# Shaping a minibinder against a Vibrio GFA family protein

The binder covers a surface made mostly of loops on its target, a GFA family protein from Vibrio. One stretch is rich in cysteine and serine, another carries a histidine and threonines, and a third is dense with arginine. The binder, 69 residues long, meets them with its first and third helices.

Target sequence: MNNEYSFKASCHCGAVQIEFQSKSGELEQYGCSCSICTIRNSKMTPVPLALLQVKSGLNNLTLYQFHTMTAKHYFCKTCGIYTHHQRRSRPDQYAVNVACIHGVGK

Starting binder: SRLERELEDMAYRFIEQIGVKLSEREKERLFRRALRENLREIEQSGMSEIQLEDFFFDKMDIIVYLYLN

The predicted pose of the binder on its target:
Amino acid sequence: MNNEYSFKASCHCGAVQIEFQSKSGELEQYGCSCSICTIRNSKMTPVPLALLQVKSGLNNLTLYQFHTMTAKHYFCKTCGIYTHHQRRSRPDQYAVNVACIHGVGK
Amino acid sequence: SRLERELEDMAYRFIEQIGVKLSEREKERLFRRALRENLREIEQSGMSEIQLEDFFFDKMDIIVYLYLN
């Protein structure tokens, strides 16, 4: 009964594979309102840093930062898919692109 | 107001997070600029708390960046 709720996420080409856990099994989804997210019309879900692992393709992730260089935005360098970022307001959290999550983001 | 105090807390947390050395007067001025430029949108938008945090930190980010550069 130690089974946390596990989720998998990936980019389009499959080079980046991410696993993360949710203690409740429910994923809060929100339309992210920061300037870079509004350009992509991204729905995101927050995940504590410790509950997310990049299982493969770490070397295929490109980091993008701007202005004060506080948020860390990641996308696959091959297919261009934005998978996750480290939040500016809550640097102890990632936000994961819901569209990348298997079985959720249709 | 309660909203104004919440936004002020966000502004100061952002400045502390990035580690720049600003006087109390400078912090207040930057917060007041961010507040003046964005309060109407915040009041009219119906943002959830998580959306408000991402929004206002983003506005503080560019305001502080332009001040320092």
């Amino acid at each position: 009964m130690n089974n946390e709720y596990s989720f998998k996420a990936s980019c389009h080409c499959g080079a980046v594979q991410i696993e993360f856990q949710s203690k409740s099994g429910e994923l809060e989804q929100y339309g992210c309102s920061c300037s870079i997210c509004t350009i992509r019309n991204s729905k995101m879900t927050p995940v504590p840093l410790a509950l997310l692992q990049v299982k493969s393709g770490l070397n295929n992730l490109t980091l993008y930062q701007f202005h004060t260089m506080t948020a860390k935005h990641y996308f696959c360098k091959t297919c261009g898919i934005y998978t996750h970022h480290q939040r500016r307001s809550r640097p102890d959290q990632y936000a994961v692109n819901v569209a990348c999550i298997h079985g959720v983001g249709k | 107001s309660r909203l104004e105090r919440e936004l002020e807390d966000m502004a100061y947390r952002f400045i502390e997070q990035i580690g720049v050395k600003l006087s109390e007067r400078e912090k207040e001025r930057l917060f007041r600029r961010a507040l003046r430029e964005n309060l109407r949108e915040i009041e009219q938008s119906g943002m959830s708390e998580i959306q408000l945090e991402d929004f206002f930190f983003d506005k503080m980010d560019i305001i502080v960046y332009l001040y320092l550069n």

All structures here are computed, and every statement about binding is a prediction drawn from a modeled interface, not a measurement. Each variant is built on the working design, the best so far, and compared with it. All swaps are in the binder.

## Where helices 1 and 3 meet the loops

What happens when F14I in helix 1 is combined with D54P and Y65L in helix 3?

The variant is predicted to bind far worse and is set aside. In the working design, F14 rests on target T68 and R88, D54 forms a salt bridge with target R87 and a hydrogen bond with S89, and Y65 lies against target H67. The variant cannot be placed reliably, so its contacts are unknown. Removing aromatic rings and putting proline in a helix could each do harm.

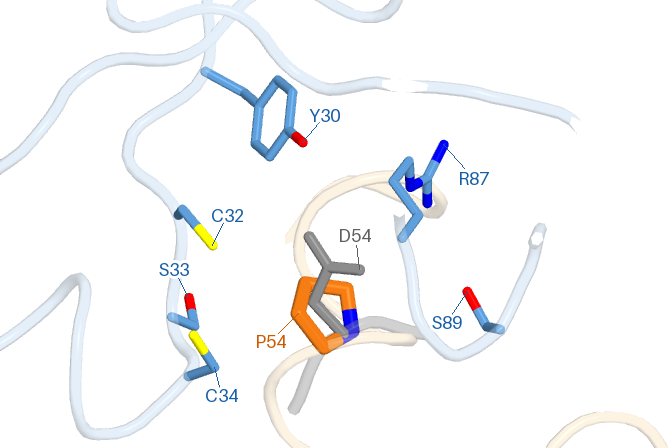
D54P near target C32, R87 and S89, with the old side chain gray, the new one orange and target residues blue. These views use one predicted model apiece and draw its polar contacts as dashes; the text counts only contacts that most of the models share.

How does the binder respond to I50M with D61E, both in helix 3?

The pair is predicted to weaken binding greatly and is dropped. I50 sits against target Y30, P46 and R87, whereas M50 touches E28 and Y30. The longer E61 keeps its links to target T68 and R88 but no longer hydrogen-bonds to H67. Binder E53 also loses its salt bridge to target R87, and F55 its backbone bond to S33. The disturbance is widespread, and either swap could be responsible.

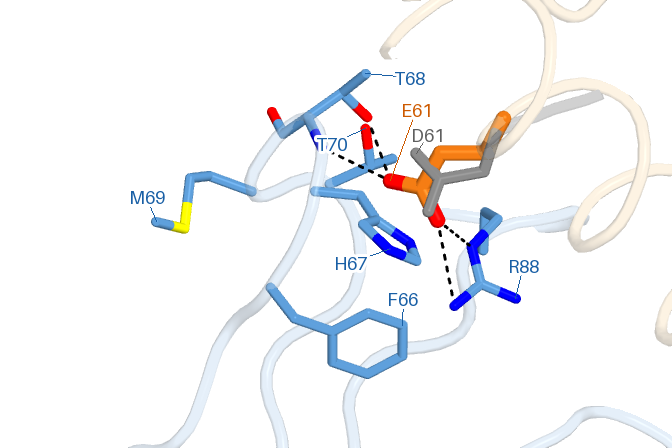
D61E beside target H67, T68 and R88.

What do R13E and Q17H do in helix 1?

Predicted binding is about the same, and neither is kept. R13 lies near a like charge, target R90, but E13 finds no lasting partner. H17 trades the glutamine's hydrogen bond to the target R88 backbone for contact with P91. Relief of repulsion may offset the lost bond, or both may matter little.

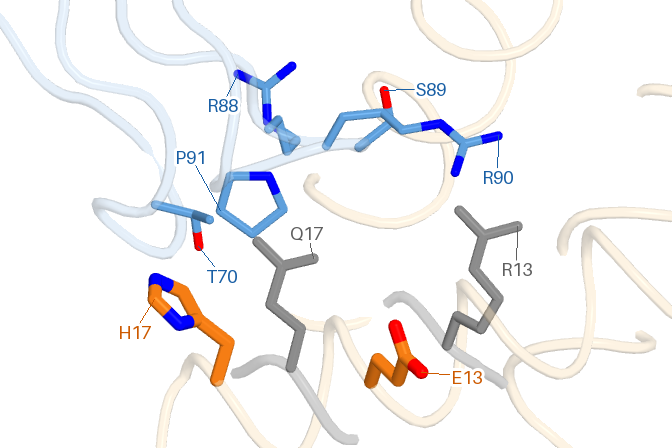
R13E and Q17H near target R88, R90 and P91.

Does I18L, one residue further along, make a difference?

This swap leaves predicted binding essentially level, so I18 stays. Isoleucine touches target T68 and T70, while leucine touches only T68. The contact with T70 seems dispensable here.

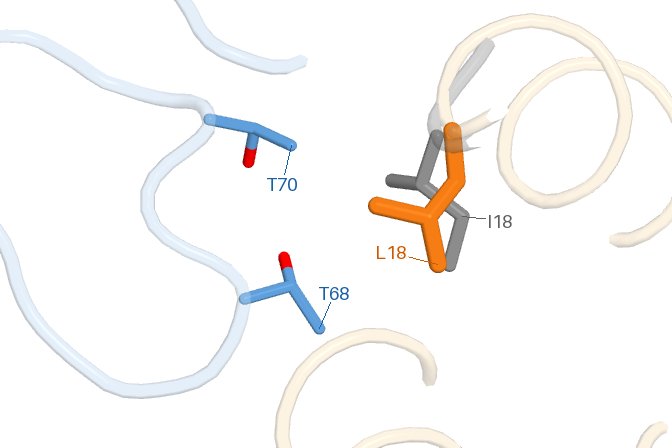
I18L next to target T68 and T70.

What follows from F14P in the same helix?

It is predicted to bind much worse and is discarded. The phenylalanine ring covers target T68 and R88, and proline holds on to neither. Binder I18 also slips off target T70, and D61 stops packing against H67. Proline probably both empties the ring's space and distorts the helix.

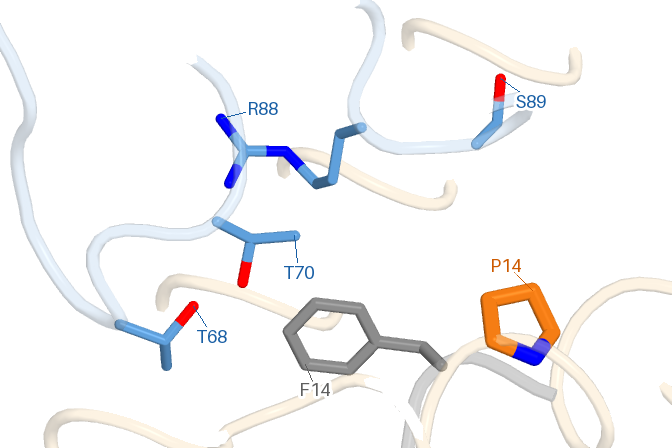
F14P with target T68, T70 and R88.

And if the swap is F14Y?

A large weakening of binding is predicted, so F14 remains. Tyrosine adds only a hydroxyl to the ring that meets target T68 and R88, yet no dependable complex emerges. There are no new contacts to explain this, though the site may lack room or a partner for that polar group.

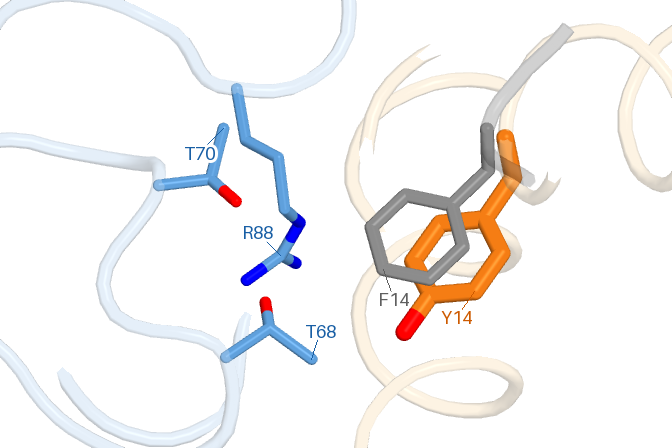
F14Y beside target T68, T70 and R88.

## Along helix 3 and out to helix 2

How do I50S and F55W fare together?

The variant is predicted to bind worse and is not adopted. S50 hydrogen-bonds to target R87 but gives up the isoleucine's packing on Y30, P46 and R87. W55 leans on target S33, where F55 makes a backbone hydrogen bond. Binder E53 loses its salt bridge to target R87 and touches S89. Lost nonpolar contact is a plausible cost, but the swaps cannot be separated.

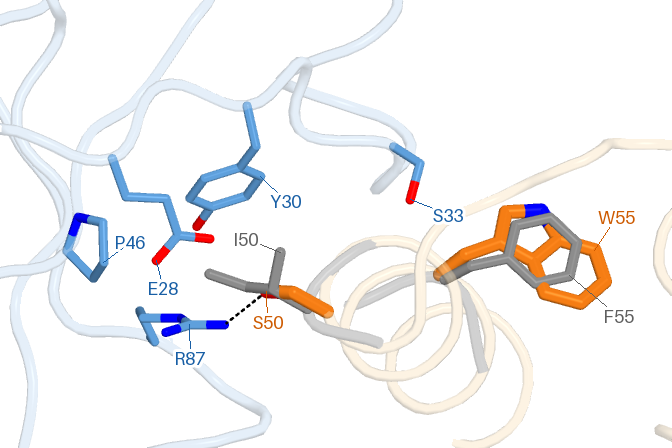
I50S and F55W with target Y30, S33, P46 and R87.

What does Y65Q do near the end of helix 3?

It is predicted to weaken binding sharply, and Y65 is retained. Glutamine still touches target H67, although binder D61 loses its hydrogen bond to that histidine. A flat aromatic ring likely supports the histidine better than a flexible amide does.

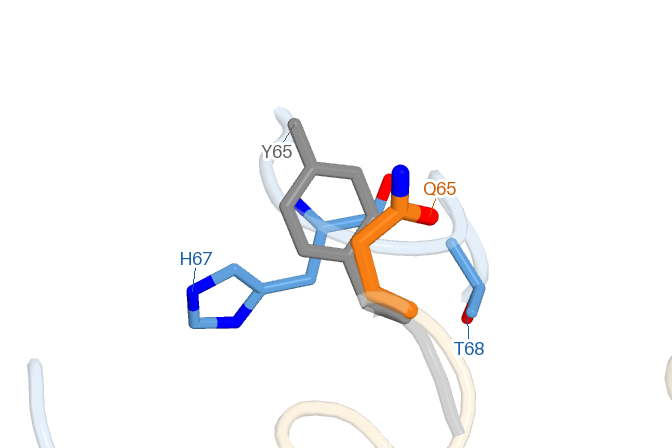
Y65Q near target H67 and T68.

What comes of pairing R13Q in helix 1 with D54E in helix 3?

Predicted binding hardly changes, and the working design stands. Q13 removes the positive charge near target R90 and hydrogen-bonds to the S89 backbone. E54 preserves the aspartate's links to target R87 and S89 and also reaches C32. Against those gains, binder I18 leaves target T70 and D61 loses its hydrogen bond to H67. Position 54 appears to accept either acid.

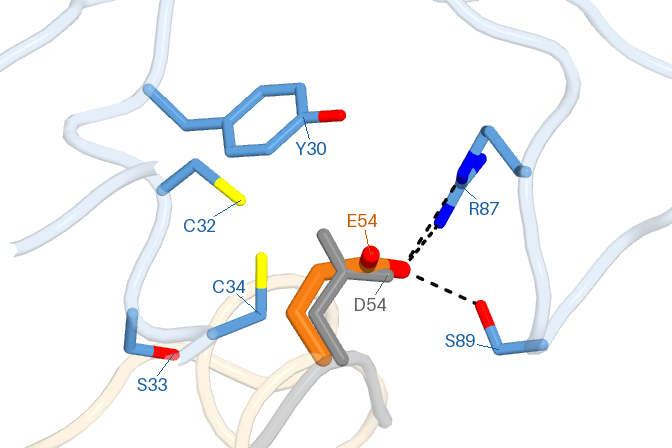
D54E among target C32, R87 and S89.

Do E6L in helix 1 and E41R in helix 2 affect binding?

The variant is predicted to bind about as well and is not carried forward. Neither position makes sustained contact with the target before or after, which probably explains why such different chemistry counts for so little.

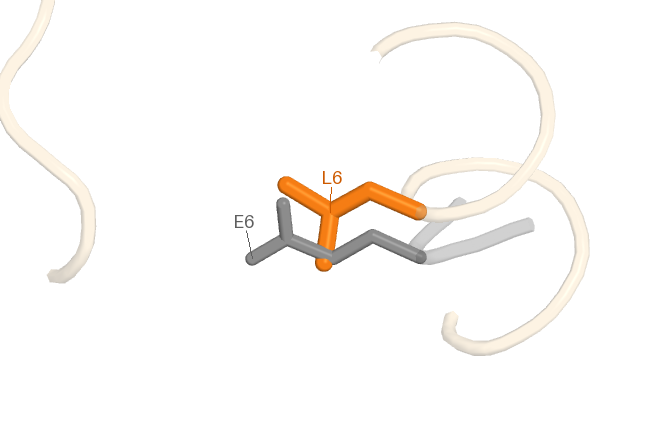
E6L, with no target residue close enough to be drawn.

## Facing the target's C34, S35 and H67

What is the effect of I18L, D54E and D58E together?

The variant is predicted to bind better and becomes the working design. L18 touches target T68, and E54 again adds C32 to its partners. E58 keeps the aspartate's packing on target C34 and S35 and its hydrogen bonds to S35, but packs against R88 in place of a salt bridge. Binder F14 shifts from target T68 to T70, and D61 lets go of H67.

Since I18L and D54E each appeared in variants with little change, the longer reach of E58 is a reasonable suspect. It is not tested alone, however, and the gain may need the combination.

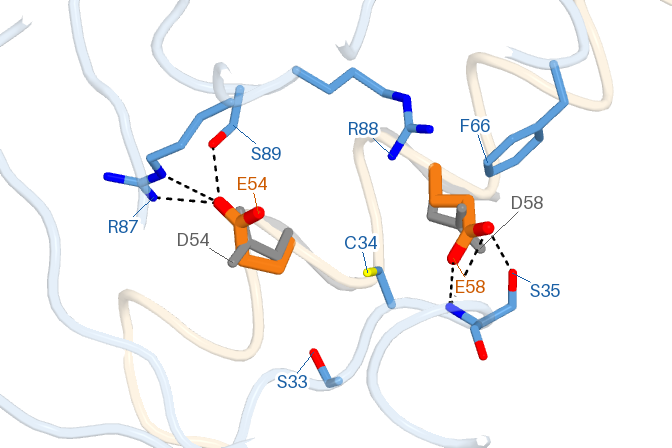
D54E and D58E with target C34, S35, R87, R88 and S89.

What about I62Y, a helical turn beyond position 58?

This swap is predicted to strengthen binding and joins the working design. Both side chains touch target H67, but with tyrosine present, binder D61 regains contact with H67 and E58 reaches target F66. The broader ring may seat this end of the helix more snugly against the loop.

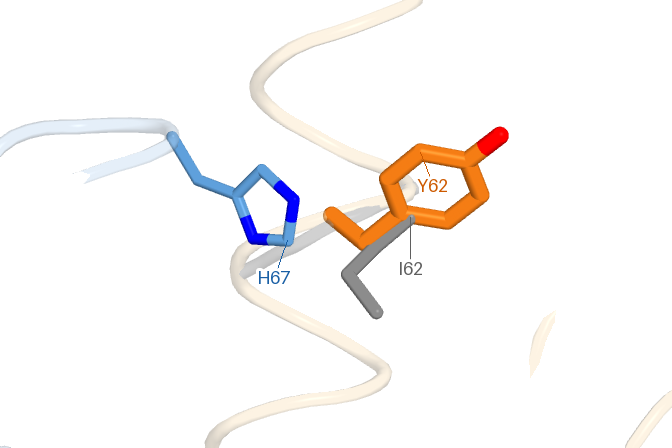
I62Y against target H67.

How does a variant carrying L18M, L52I and E58Q compare?

It is predicted to bind far worse and is left behind. M18 still touches target T68, and position 52 in helix 3 stays clear of the target. Q58 keeps target C34 and R88 but loses F66 and all ties to S35. Binder Q17 also loses its bond to the target R88 backbone, while binder M10 gains contact with S89 and R90. The lost hydrogen bonds to S35 suggest that the carboxylate matters, though the other swaps may contribute.

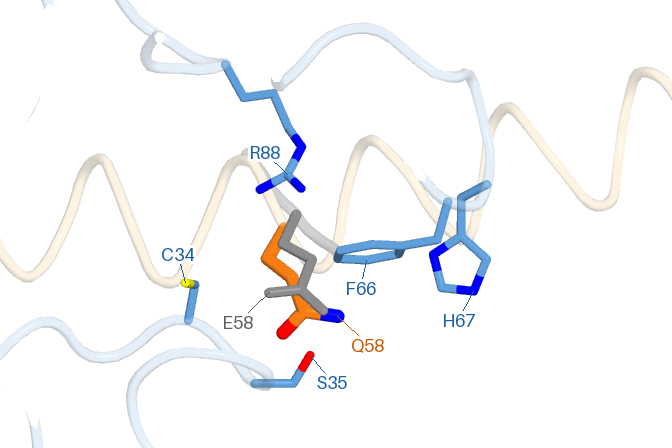
E58Q near target C34, S35, F66 and R88.

## Around the target's Y30, histidine loop and arginine loop

What does I50F do at the start of helix 3?

Phenylalanine is predicted to bind worse, so I50 stays. Both residues lie against target Y30 and R87, and the contacts alone do not explain the drop. A compact, branched side chain may simply fit better than a ring.

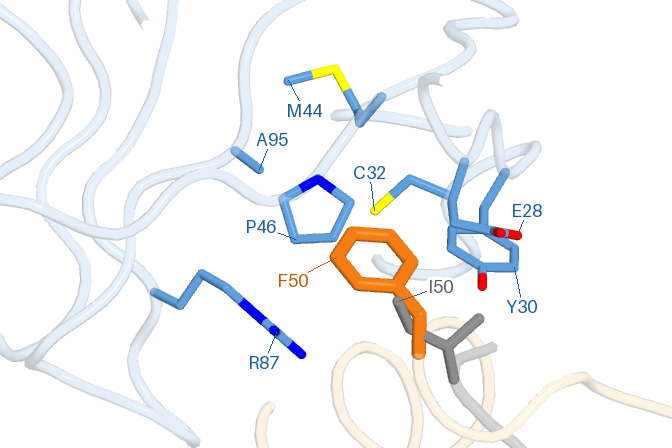
I50F with target Y30, P46 and R87.

What happens with I50S, L52H and E53A in the same region?

Together they are predicted to weaken binding severely, and none is kept. Serine removes the nonpolar bulk that meets target Y30 and R87, and alanine cannot form the salt bridges of E53 to target R87 and R90. L52 has no regular target partner. The variant has no trustworthy placement, so blaming these losses remains an inference.

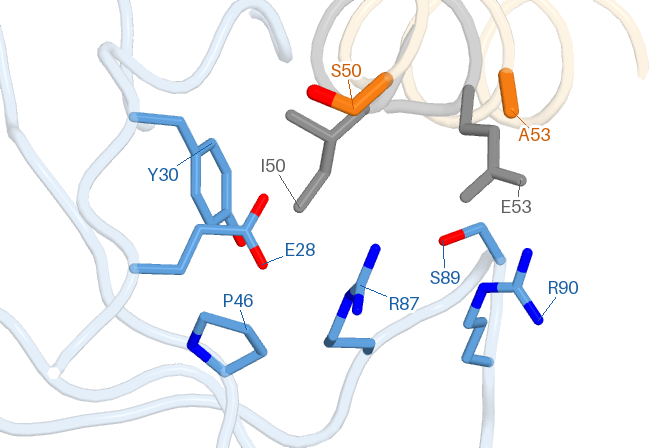
I50S and E53A laid onto the earlier design's pose, near target Y30, R87 and R90.

How is Y65K received at the other end of the helix?

The variant is predicted to bind much worse and is rejected. Y65 rests on target H67, while the lysine version yields no convincing complex. Along with the glutamine result, this suggests that a flexible polar side chain is a poor substitute for the ring.

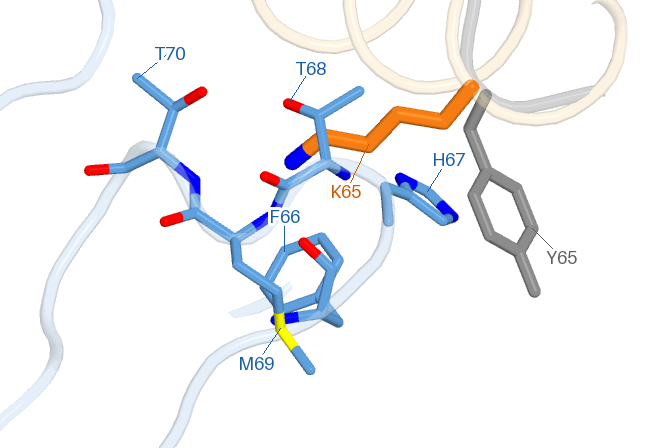
Y65K laid onto the earlier design's pose, beside target F66, H67 and T68.

Does the neighboring swap V64L matter?

No appreciable change in binding is predicted, and V64 remains. Valine and leucine both only graze target T68, so the added carbon seems to find little to grip.

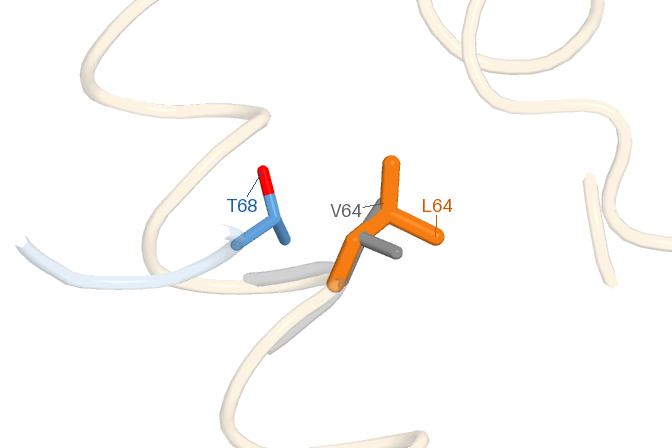
V64L near target T68.

What results from Q17I in helix 1 with E49Y in helix 3?

The pair is predicted to strengthen binding, and both enter the working design. Q17 touches target P91 and hydrogen-bonds to the R88 backbone, whereas I17 keeps only the P91 contact. E49 has no steady partner, and Y49 just brushes target R90. A nonpolar side chain may suit the proline ring, but the contacts explain little and neither swap can be credited alone.

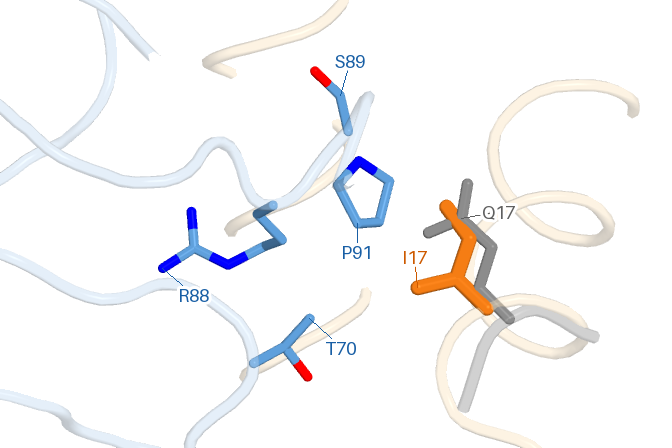
Q17I with target R88, S89 and P91.

## What the target wants from a binder

The best design carries Q17I, I18L, E49Y, D54E, D58E and I62Y. It is predicted to bind far better than the starting binder, and its interface is modeled with confidence.

Final binder: SRLERELEDMAYRFIEILGVKLSEREKERLFRRALRENLREIEQSGMSYIQLEEFFFEKMDYIVYLYLN

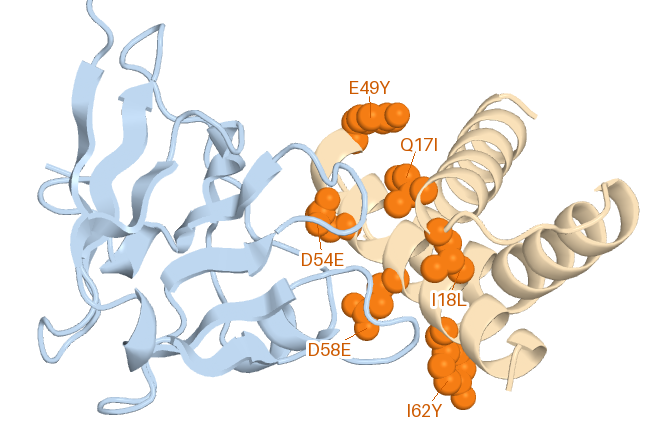
The whole final complex, with the target pale blue, the binder pale orange and side chains that differ from the start as orange spheres.

The predictions favor an acidic face on helix 3. Binder E53 pairs with target R87 and R90, E54 with R87 and S89, E58 with S35, and D61 with T68 and R88. Variants that remove the charge at 53, 54 or 58 all have much weaker predicted binding, although each carries other swaps too. Binder Q51 and F55 add hydrogen bonds to the target's G31 to S33 stretch, and F57 covers R88 and S89.

Around that face, the predictions favor well-fitted rings and nonpolar groups: phenylalanine at binder position 14 against target T70 and R88, isoleucine at 50 against Y30, and tyrosines at 62 and 65 against H67. Positions 13, 17, 18 and 64 appear more forgiving, as do the outlying 6 and 41.

The clearest swaps to avoid are proline or tyrosine at 14, phenylalanine at 50, and glutamine or lysine at 65. Even a single added hydroxyl, or a replacement that touches the same target residues, can weaken predicted binding.